Fitting an antibody to a Rieske protein surface

This site asks an antibody to satisfy two kinds of chemistry at once. Aromatic and aliphatic side chains, which favor burial, lie among charged groups and loop backbone, which need polar partners if they are to give up their water. The target is a Rieske 2Fe-2S domain-containing protein from Cytophagales, possibly a single domain of it, and the binder is an antibody Fv. The structures are models, and every effect on binding is a computed judgment of the predicted interface, not a measurement.

Target sequence: MEWIKIFESNDEIQTKLNQNTPFRMIIQGKSICIVMRQSVLYAFENKCPHNGETLSKGSINYLGEIVCPWHGYRFNVKTGRECAERCRDLETFPVKETEEGVFIAVTSHTL

Starting design: VH: EVKLHQSGAELVNPGASVKISCKAPGYTLTSPHMEWVKQRPGHGLEWIGEIHPDTGETNYNEKFKDKATFTADTSSNTAYMQLSSLTSDDSAVYYCAKDGFEYWGQGTTVTVSS VL: DIELTQSPSSMYASLGERVTITCKASQDIKKLINWFQQKPGKSPKTLIYHTHFLFDGVPSRFSGSGSGQDYSLIISSLEFEDMGIYYCLQLLELPLTFGGGTKLELK

Structure prediction before any mutation:
């Protein structure tokens, strides 16, 4: 598992991210959606598993779900679970916040 | 069709308490939270709060934090709302709702005698 | 708290008429708005979620639109069964808040 620095500090997070607002990043050629919710960072694939729509164009509701703008499918940002299990879960990625910066692991754990 | 079943109408004295039940059907719903809503005659809908049945986590509208108490019994798929220290302002229809308000109970009328 | 202001508070309309009900939020709610219909003596019924998605079984004469702070529910051709009270609800943040309602009556 390779950790990649995506932010230098907590001050950078506060400058670039708003609570409950999707933020898109390209990390190792992957489009990743970053969401800050209750001051915790979550990261997941930026493509809807149902139809490939860009999830960072969607909205985060009061339940902590990203709402896909095409068909309204809702995915939990922590677990990736689609609310009705109509399709596969979003791939989620670990994020760690350290004194040295904020890191993400986008490398798959499966072989 | 998903149907939430609420307990029957209540006629109660001022200062008393009442406990309303809301039973989810026997099949699994994907959303964990049960929502509670108040509707007084001539008034709109007010969100009272919510409970996560599995964890017991609650969120209350500040207006109702000293009025309502939520509990749940996951073995029976039933959520409860207790209303305490009843006054005439508590006379209303109370609804439960689930899955982001996609499903609603039939309502429970509470009447506080004058 | 996010305030939702519905307009009009009540109205009369004829069969076949196009009806528009508006909901203005006190801040950008990111299209996180649902619309409900409540018929007399009944619980609310979901019509539309996330601005414009029709809930299962809702007739296609219902539609929704909007962004930012300004949202609308539209009935393209009013029918007898559409009488009732209509509510909007914001789902962006707690506490959840409803609009004041719009009572729709047939002439």
């Amino acid at each position: 598992m390779e950790w990649i620095k995506i932010f230098e500090s907590n001050d950078e997070i506060q400058t670039k991210l708003n609570q409950n607002t999707p933020f898109r990043m390209i990390i190792q050629g992957k489009s990743i959606c970053i969401v800050m919710r209750q001051s915790v960072l979550y990261a997941f694939e930026n493509k809807c598993p149902h139809n490939g729509e860009t999830l960072s164009k969607g909205s985060i509701n009061y339940l902590g779900e990203i709402v896909c703008p095409w068909h309204g499918y809702r995915f939990n940002v922590k677990t990736g679970r689609e609310c009705a299990e109509r399709c596969r879960d979003l791939e989620t990625f670990p994020v760690k916040e350290t004194e040295e910066g904020v890191f993400i692991a986008v490398t798959s754990h499966t072989l | 069709e998903v149907k939430l079943h609420q307990s029957g109408a209540e006629l109660v004295n001022p200062g008393a308490s009442v406990k309303i039940s809301c039973k989810a059907p026997g099949y699994t719903l994907t959303s964990p939270h049960m929502e509670w809503v108040k509707q007084r005659p001539g008034h709109g809908l007010e969100w009272i709060g919510e409970i996560h049945p599995d964890t017991g986590e609650t969120n209350y509208n500040e207006k109702f934090k000293d009025k309502a108490t939520f509990t749940a019994d996951t073995s029976s798929n039933t959520a409860y709302m207790q209303l305490s220290s009843l006054t005439s302002d508590d006379s209303a229809v109370y609804y439960c709702a689930k899955d982001g308000f996609e499903y609603w109970g039939q309502g429970t009328t509470v009447t506080v005698s004058s | 708290d996010i305030e939702l202001t519905q307009s009009p508070s009540s109205m009369y309309a004829s069969l076949g008429e196009r009806v528009t009900i508006t909901c203005k939020a006190s801040q950008d709610i990111k299209k996180l708005i649902n619309w409900f219909q409540q018929k007399p003596g009944k619980s609310p019924k979901t019509l539309i979620y996330h601005t414009h998605f029709l809930f299962d079984g809702v007739p296609s004469r219902f539609s929704g639109s909007g962004s930012g702070q300004d949202y609308s529910l539209i009935i393209s051709s009013l029918e007898f069964e559409d009488m009732g009270i209509y509510y909007c609800l914001q789902l962006l943040e707690l506490p959840l808040t409803f609009g004041g309602g719009t009572k729709l009556e047939l002439k």

H: and L: mark the antibody's heavy and light chains, and residues without a prefix belong to the target. Numbering runs sequentially along each chain rather than following an antibody scheme. Each candidate is built on, and compared with, the current lead, which at first is the starting design.

The first candidate carries L:Y49→N, in the framework beside CDR-L2, and predicted binding is essentially unchanged. The tyrosine rests against G72, whereas the shorter asparagine makes no lasting contact. That contact appears dispensable, but with nothing gained the tyrosine stays.

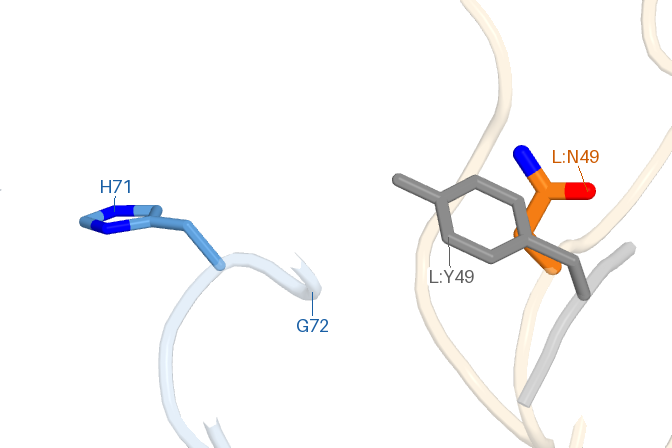
L:Y49→N near H71 and G72, with the old side chain in gray, the new one in orange and target residues in blue. These views use one predicted model apiece and draw its polar contacts as dashes; the description keeps to bonds found in a majority of the models.

H:T30→A, in CDR-H1, is expected to make little difference. Threonine lies against C83 and hydrogen-bonds to its backbone, and alanine keeps neither interaction. A hydrogen bond that merely replaces one to water can be worth little, which may be the case here. The current lead is unchanged.

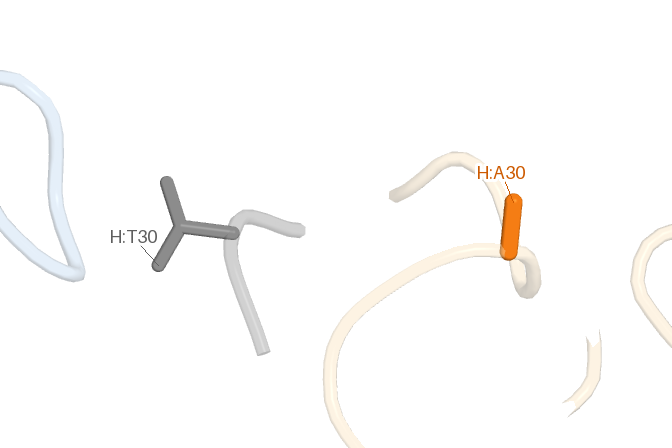
H:T30→A, with the old binder laid onto the new pose and no target residue close enough to draw.

In CDR-L3, L:L94→F is expected to hurt. The leucine packs against Y62, and with phenylalanine the complex can no longer be modelled with confidence. A rigid ring may fit poorly beside the target's tyrosine, though an uncertain structure cannot show this. The mutation is dropped.

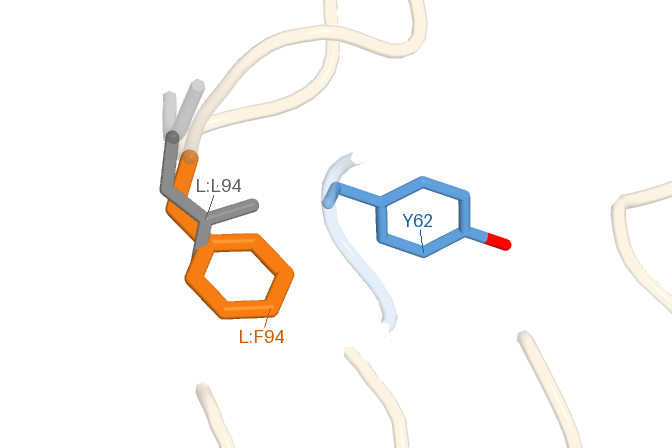
L:L94→F beside Y62.

With L:L94→R at the same position, predicted binding is stronger. Arginine still lies against Y62, as leucine does, and adds a hydrogen bond to that residue's backbone. Its flexible stem presumably supplies the packing while its tip supplies the polar contact, a combination that seems to outweigh the nearby positive charge of R37. This candidate becomes the current lead.

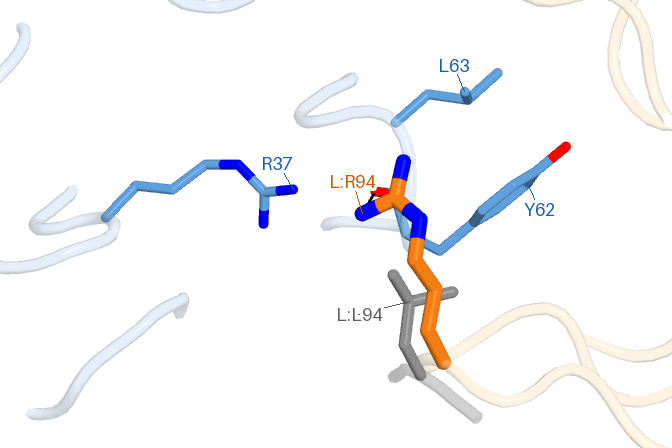
L:L94→R among R37, Y62 and L63.

Pairing L:R94→K with L:L96→V, both in CDR-L3, weakens predicted binding. Both new side chains still touch Y62, and H:F101 joins them. Lysine avoids the close approach to R37 but loses the backbone hydrogen bond, while valine offers less nonpolar surface than leucine. Either change could be responsible, and neither is kept.

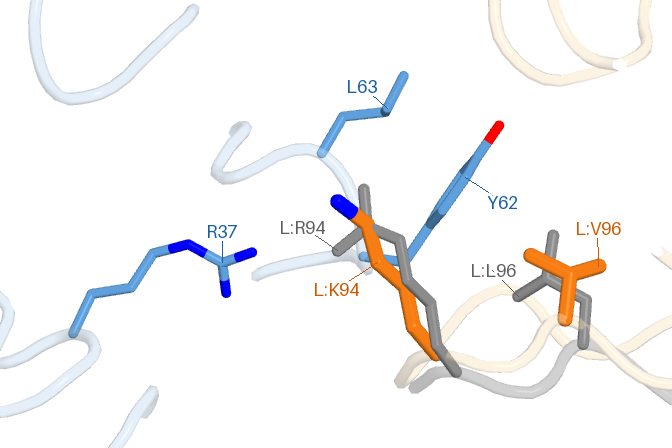
L:R94→K and L:L96→V with R37, Y62 and L63.

Another CDR-L3 pair, L:L92→H and L:L96→R, is expected to hurt badly. In the current lead, L:L92 forms a backbone-to-backbone hydrogen bond with Y62 and L:L96 packs against the same residue, but the candidate has no reliable placement on the target. Putting a long, charged side chain into a nonpolar contact is a plausible cause, although the histidine cannot be cleared. Both leucines stay.

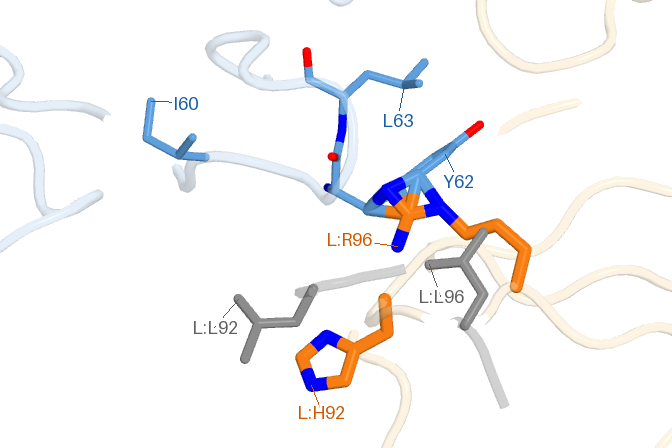
L:L92→H and L:L96→R with I60, Y62 and L63.

L:F53→I, in CDR-L2, leaves predicted binding about where it is. Phenylalanine spreads across W70, H71 and G72, while isoleucine reaches only H71. The ring's broader coverage seems to add little, and the current lead stands.

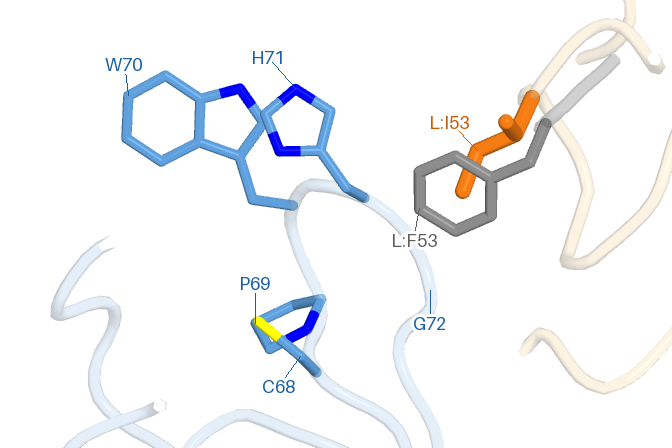
L:F53→I beside the target loop from C68 to G72.

When L:L32→N in CDR-L1 is combined with L:L96→F in CDR-L3, predicted binding is much weaker. The two leucines normally pack against S59 and N61 and against Y62, respectively, and without them the modelled arrangement becomes uncertain. One mutation makes a nonpolar contact polar and the other adds bulk, but their effects cannot be separated. The pair is discarded.

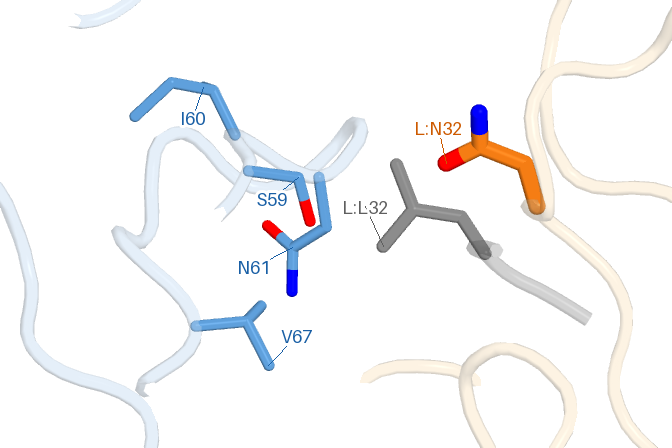
L:L32→N with S59, I60, N61 and V67.

On its own, L:L32→Y is expected to do serious harm. The leucine's fit against S59 and N61 gives way to a complex with no dependable pose. Here a single position accounts for the loss, and the likely reading is that this space suits a compact aliphatic group and cannot take a phenol ring. Leucine is retained.

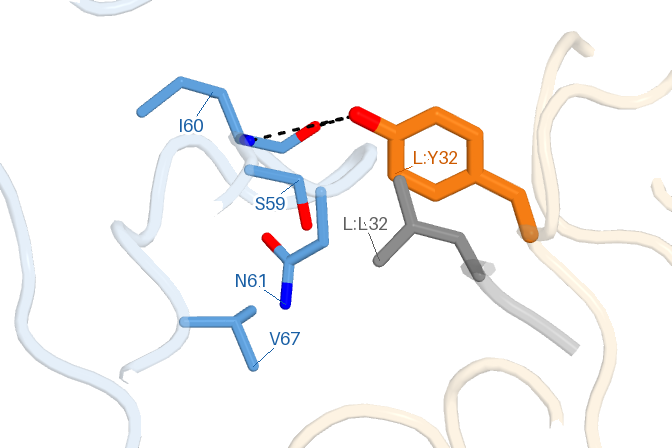
L:L32→Y with S59, I60, N61 and V67.

Back in CDR-L2, L:F53→E has no appreciable predicted effect. Glutamate, like isoleucine, touches only H71. The neighbors adjust: L:K30 trades its backbone hydrogen bond to S59 for packing, L:L32 reaches V67, L:H50 reaches P69, and L:Y49 leaves G72. A position that accepts aromatic, aliphatic and acidic side chains is probably a forgiving rim position. The current lead keeps phenylalanine.

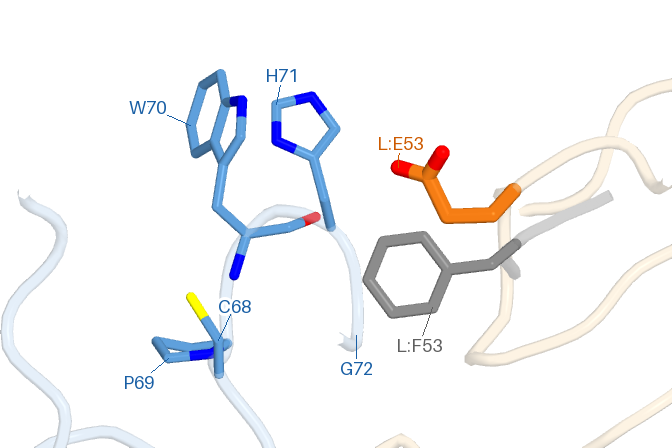
L:F53→E beside the target loop from C68 to G72.

H:D99→S, in CDR-H3, is expected to help. Both residues hydrogen-bond to R74 through their backbone, so the contacts do not explain the gain. One possibility is that a small neutral side chain is easier to accommodate than a carboxylate, which is costly to strip of water. The serine is carried forward in the current lead.

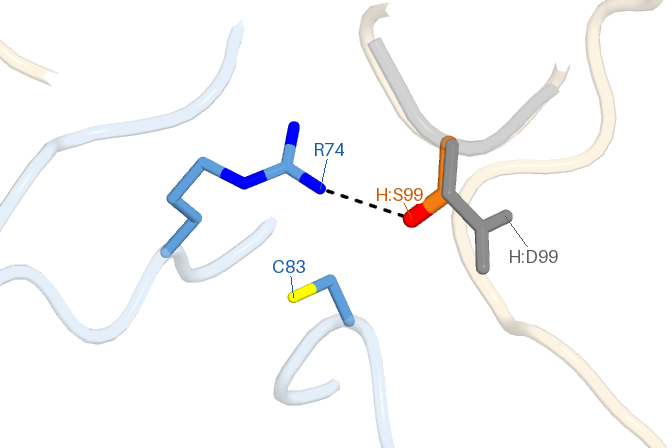
H:D99→S near R74 and C83.

L:L32→Y is tried again on this background, and predicted binding is once more far weaker. Leucine's packing on S59 and N61 is again replaced by a complex that cannot be placed with any certainty. The repeat supports a local problem of fit that the heavy-chain serine does not relieve, and the tyrosine is rejected.

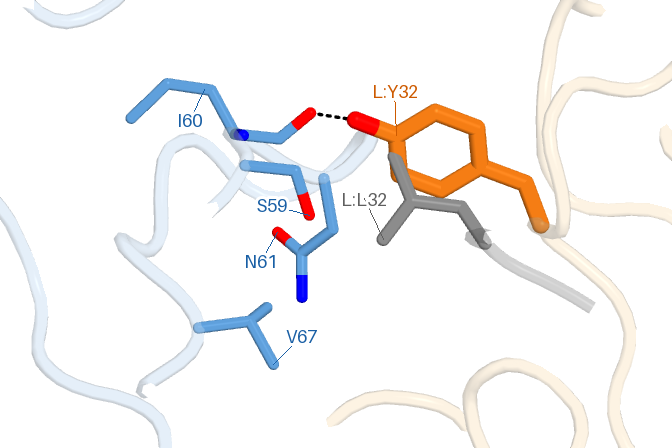
L:L32→Y in the H:S99 background, with S59, I60, N61 and V67.

Together, H:G100→A in CDR-H3 and L:L96→I in CDR-L3 strengthen predicted binding. Alanine, like glycine, only grazes Y62, L63 and R74, and isoleucine preserves leucine's contact with Y62. The new feature is H:F101 packing against Y62, though that also appears in the weaker lysine and valine candidate, so it is no guarantee of a gain. Alanine may steady the loop, or isoleucine may fit the tyrosine better. Neither can be credited alone, and both enter the current lead.

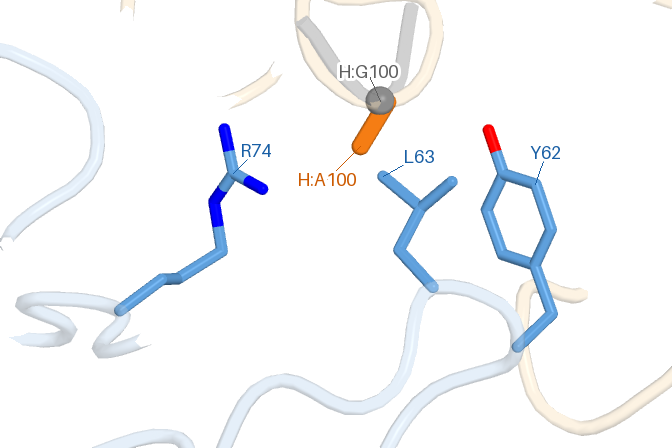
H:G100→A with Y62, L63 and R74.

For L:L92→I, in CDR-L3, the prediction is much the same as for the current lead. The backbone hydrogen bond to Y62 disappears, and isoleucine only brushes I60, N61 and Y62. That bond seems expendable, perhaps because several other residues still hold the tyrosine. The mutation is not adopted.

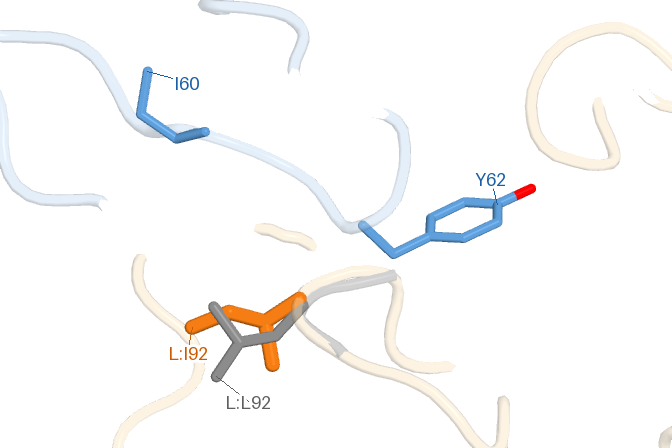
L:L92→I near I60 and Y62.

H:S31→Q, in CDR-H1, is expected neither to help nor to hurt. Serine hydrogen-bonds to E65, while the longer glutamine bonds to the backbone of L63 and lies against L63 and E65. This looks like an even exchange of polar partners, with no evident return on the extra packing, so serine remains.

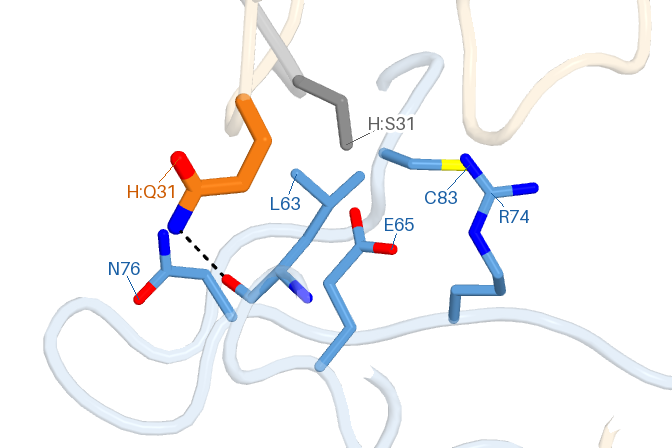
H:S31→Q with L63, E65, R74, N76 and C83.

Combining H:E35→K in CDR-H1 with L:E93→P in CDR-L3 makes predicted binding drastically weaker. H:E35 both hydrogen-bonds to Y62 and packs against it, whereas L:E93 makes only glancing contact with it. The candidate yields no trustworthy structure of the complex. Charge reversal could spoil the tyrosine's polar partner, and proline could distort the loop that wraps it, so the blame cannot be assigned. Both glutamates stay.

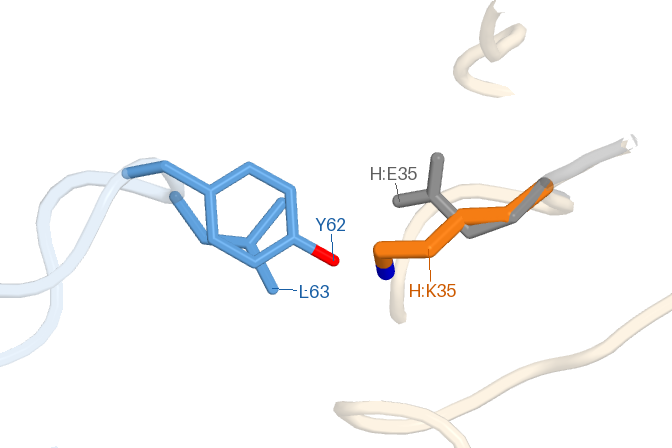
H:E35→K near Y62 and L63, with the variant laid onto the earlier design's pose.

In CDR-H2, H:D54→E leaves the binding prediction unmoved. Neither acid makes a persistent contact with the target, so an extra methylene has little to act on. The current lead is retained.

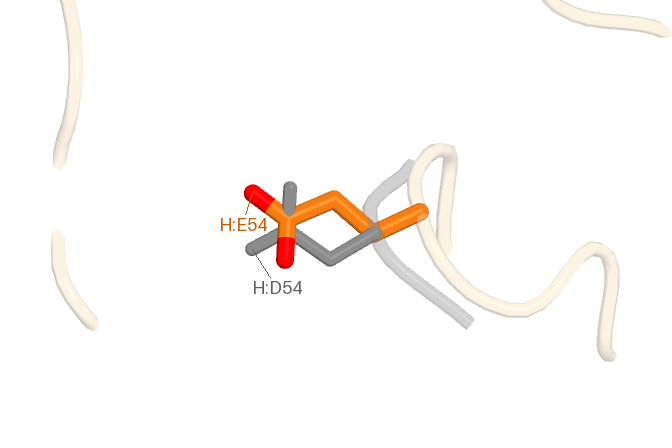
H:D54→E, with no target residue close enough to draw.

H:S99→D restores the original CDR-H3 residue and is expected to hurt. In the current lead, serine hydrogen-bonds to R74 through both its backbone and its side chain, and aspartate replaces these bonds with a salt bridge. That may look attractive, but H:E102 already pairs with R74, and a second carboxylate may cost more in desolvation and repulsion than it returns. Serine is favored in both directions of this exchange, and it stays.

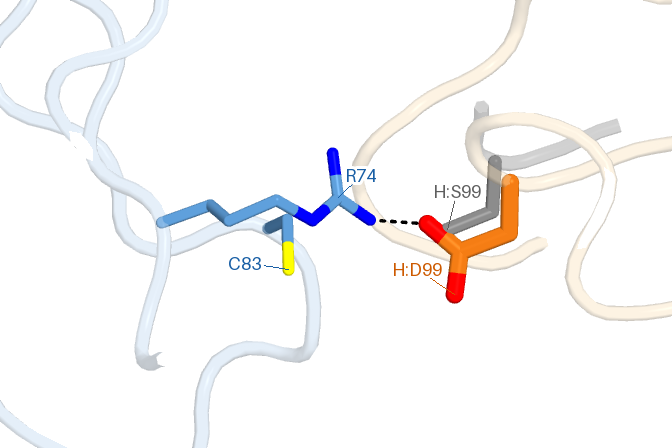
H:S99→D near R74 and C83.

The best design overall carries L:L94→R, H:D99→S, H:G100→A and L:L96→I. Its predicted binding is far stronger than that of the starting design, and its interface is modelled with confidence.

Final design: VH: EVKLHQSGAELVNPGASVKISCKAPGYTLTSPHMEWVKQRPGHGLEWIGEIHPDTGETNYNEKFKDKATFTADTSSNTAYMQLSSLTSDDSAVYYCAKSAFEYWGQGTTVTVSS VL: DIELTQSPSSMYASLGERVTITCKASQDIKKLINWFQQKPGKSPKTLIYHTHFLFDGVPSRFSGSGSGQDYSLIISSLEFEDMGIYYCLQLLERPITFGGGTKLELK

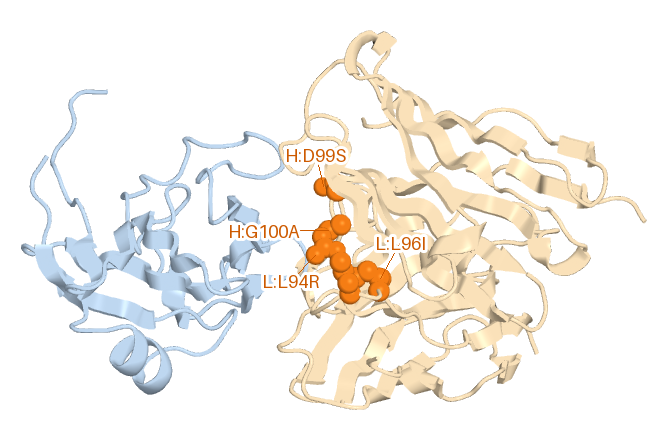
The final complex, with the target in pale blue, the binder in pale orange and side chains that differ from the start as orange spheres.

The predictions favor a binder built around Y62. L:L91, L:R94, L:I96 and H:F101 pack against it, H:E35 hydrogen-bonds to it, and CDR-L3 engages its backbone. At L:94 they favor arginine, which can both pack and hydrogen-bond, over leucine or phenylalanine. At L:96 they support a medium aliphatic side chain, with isoleucine favored in company with H:A100. Against S59 and N61 they call for a compact leucine at L:32, and at R74 for one salt bridge from H:E102 with a small neutral partner at H:99.

The predictions are tolerant of the changes tried at L:49, L:53, H:30, H:31 and H:54, and of isoleucine at L:92. They argue against tyrosine at L:32, phenylalanine at L:94 and aspartate at H:99. Valine, arginine or phenylalanine at L:96 and charge reversal at H:35 also deserve caution, although each is seen only alongside another mutation.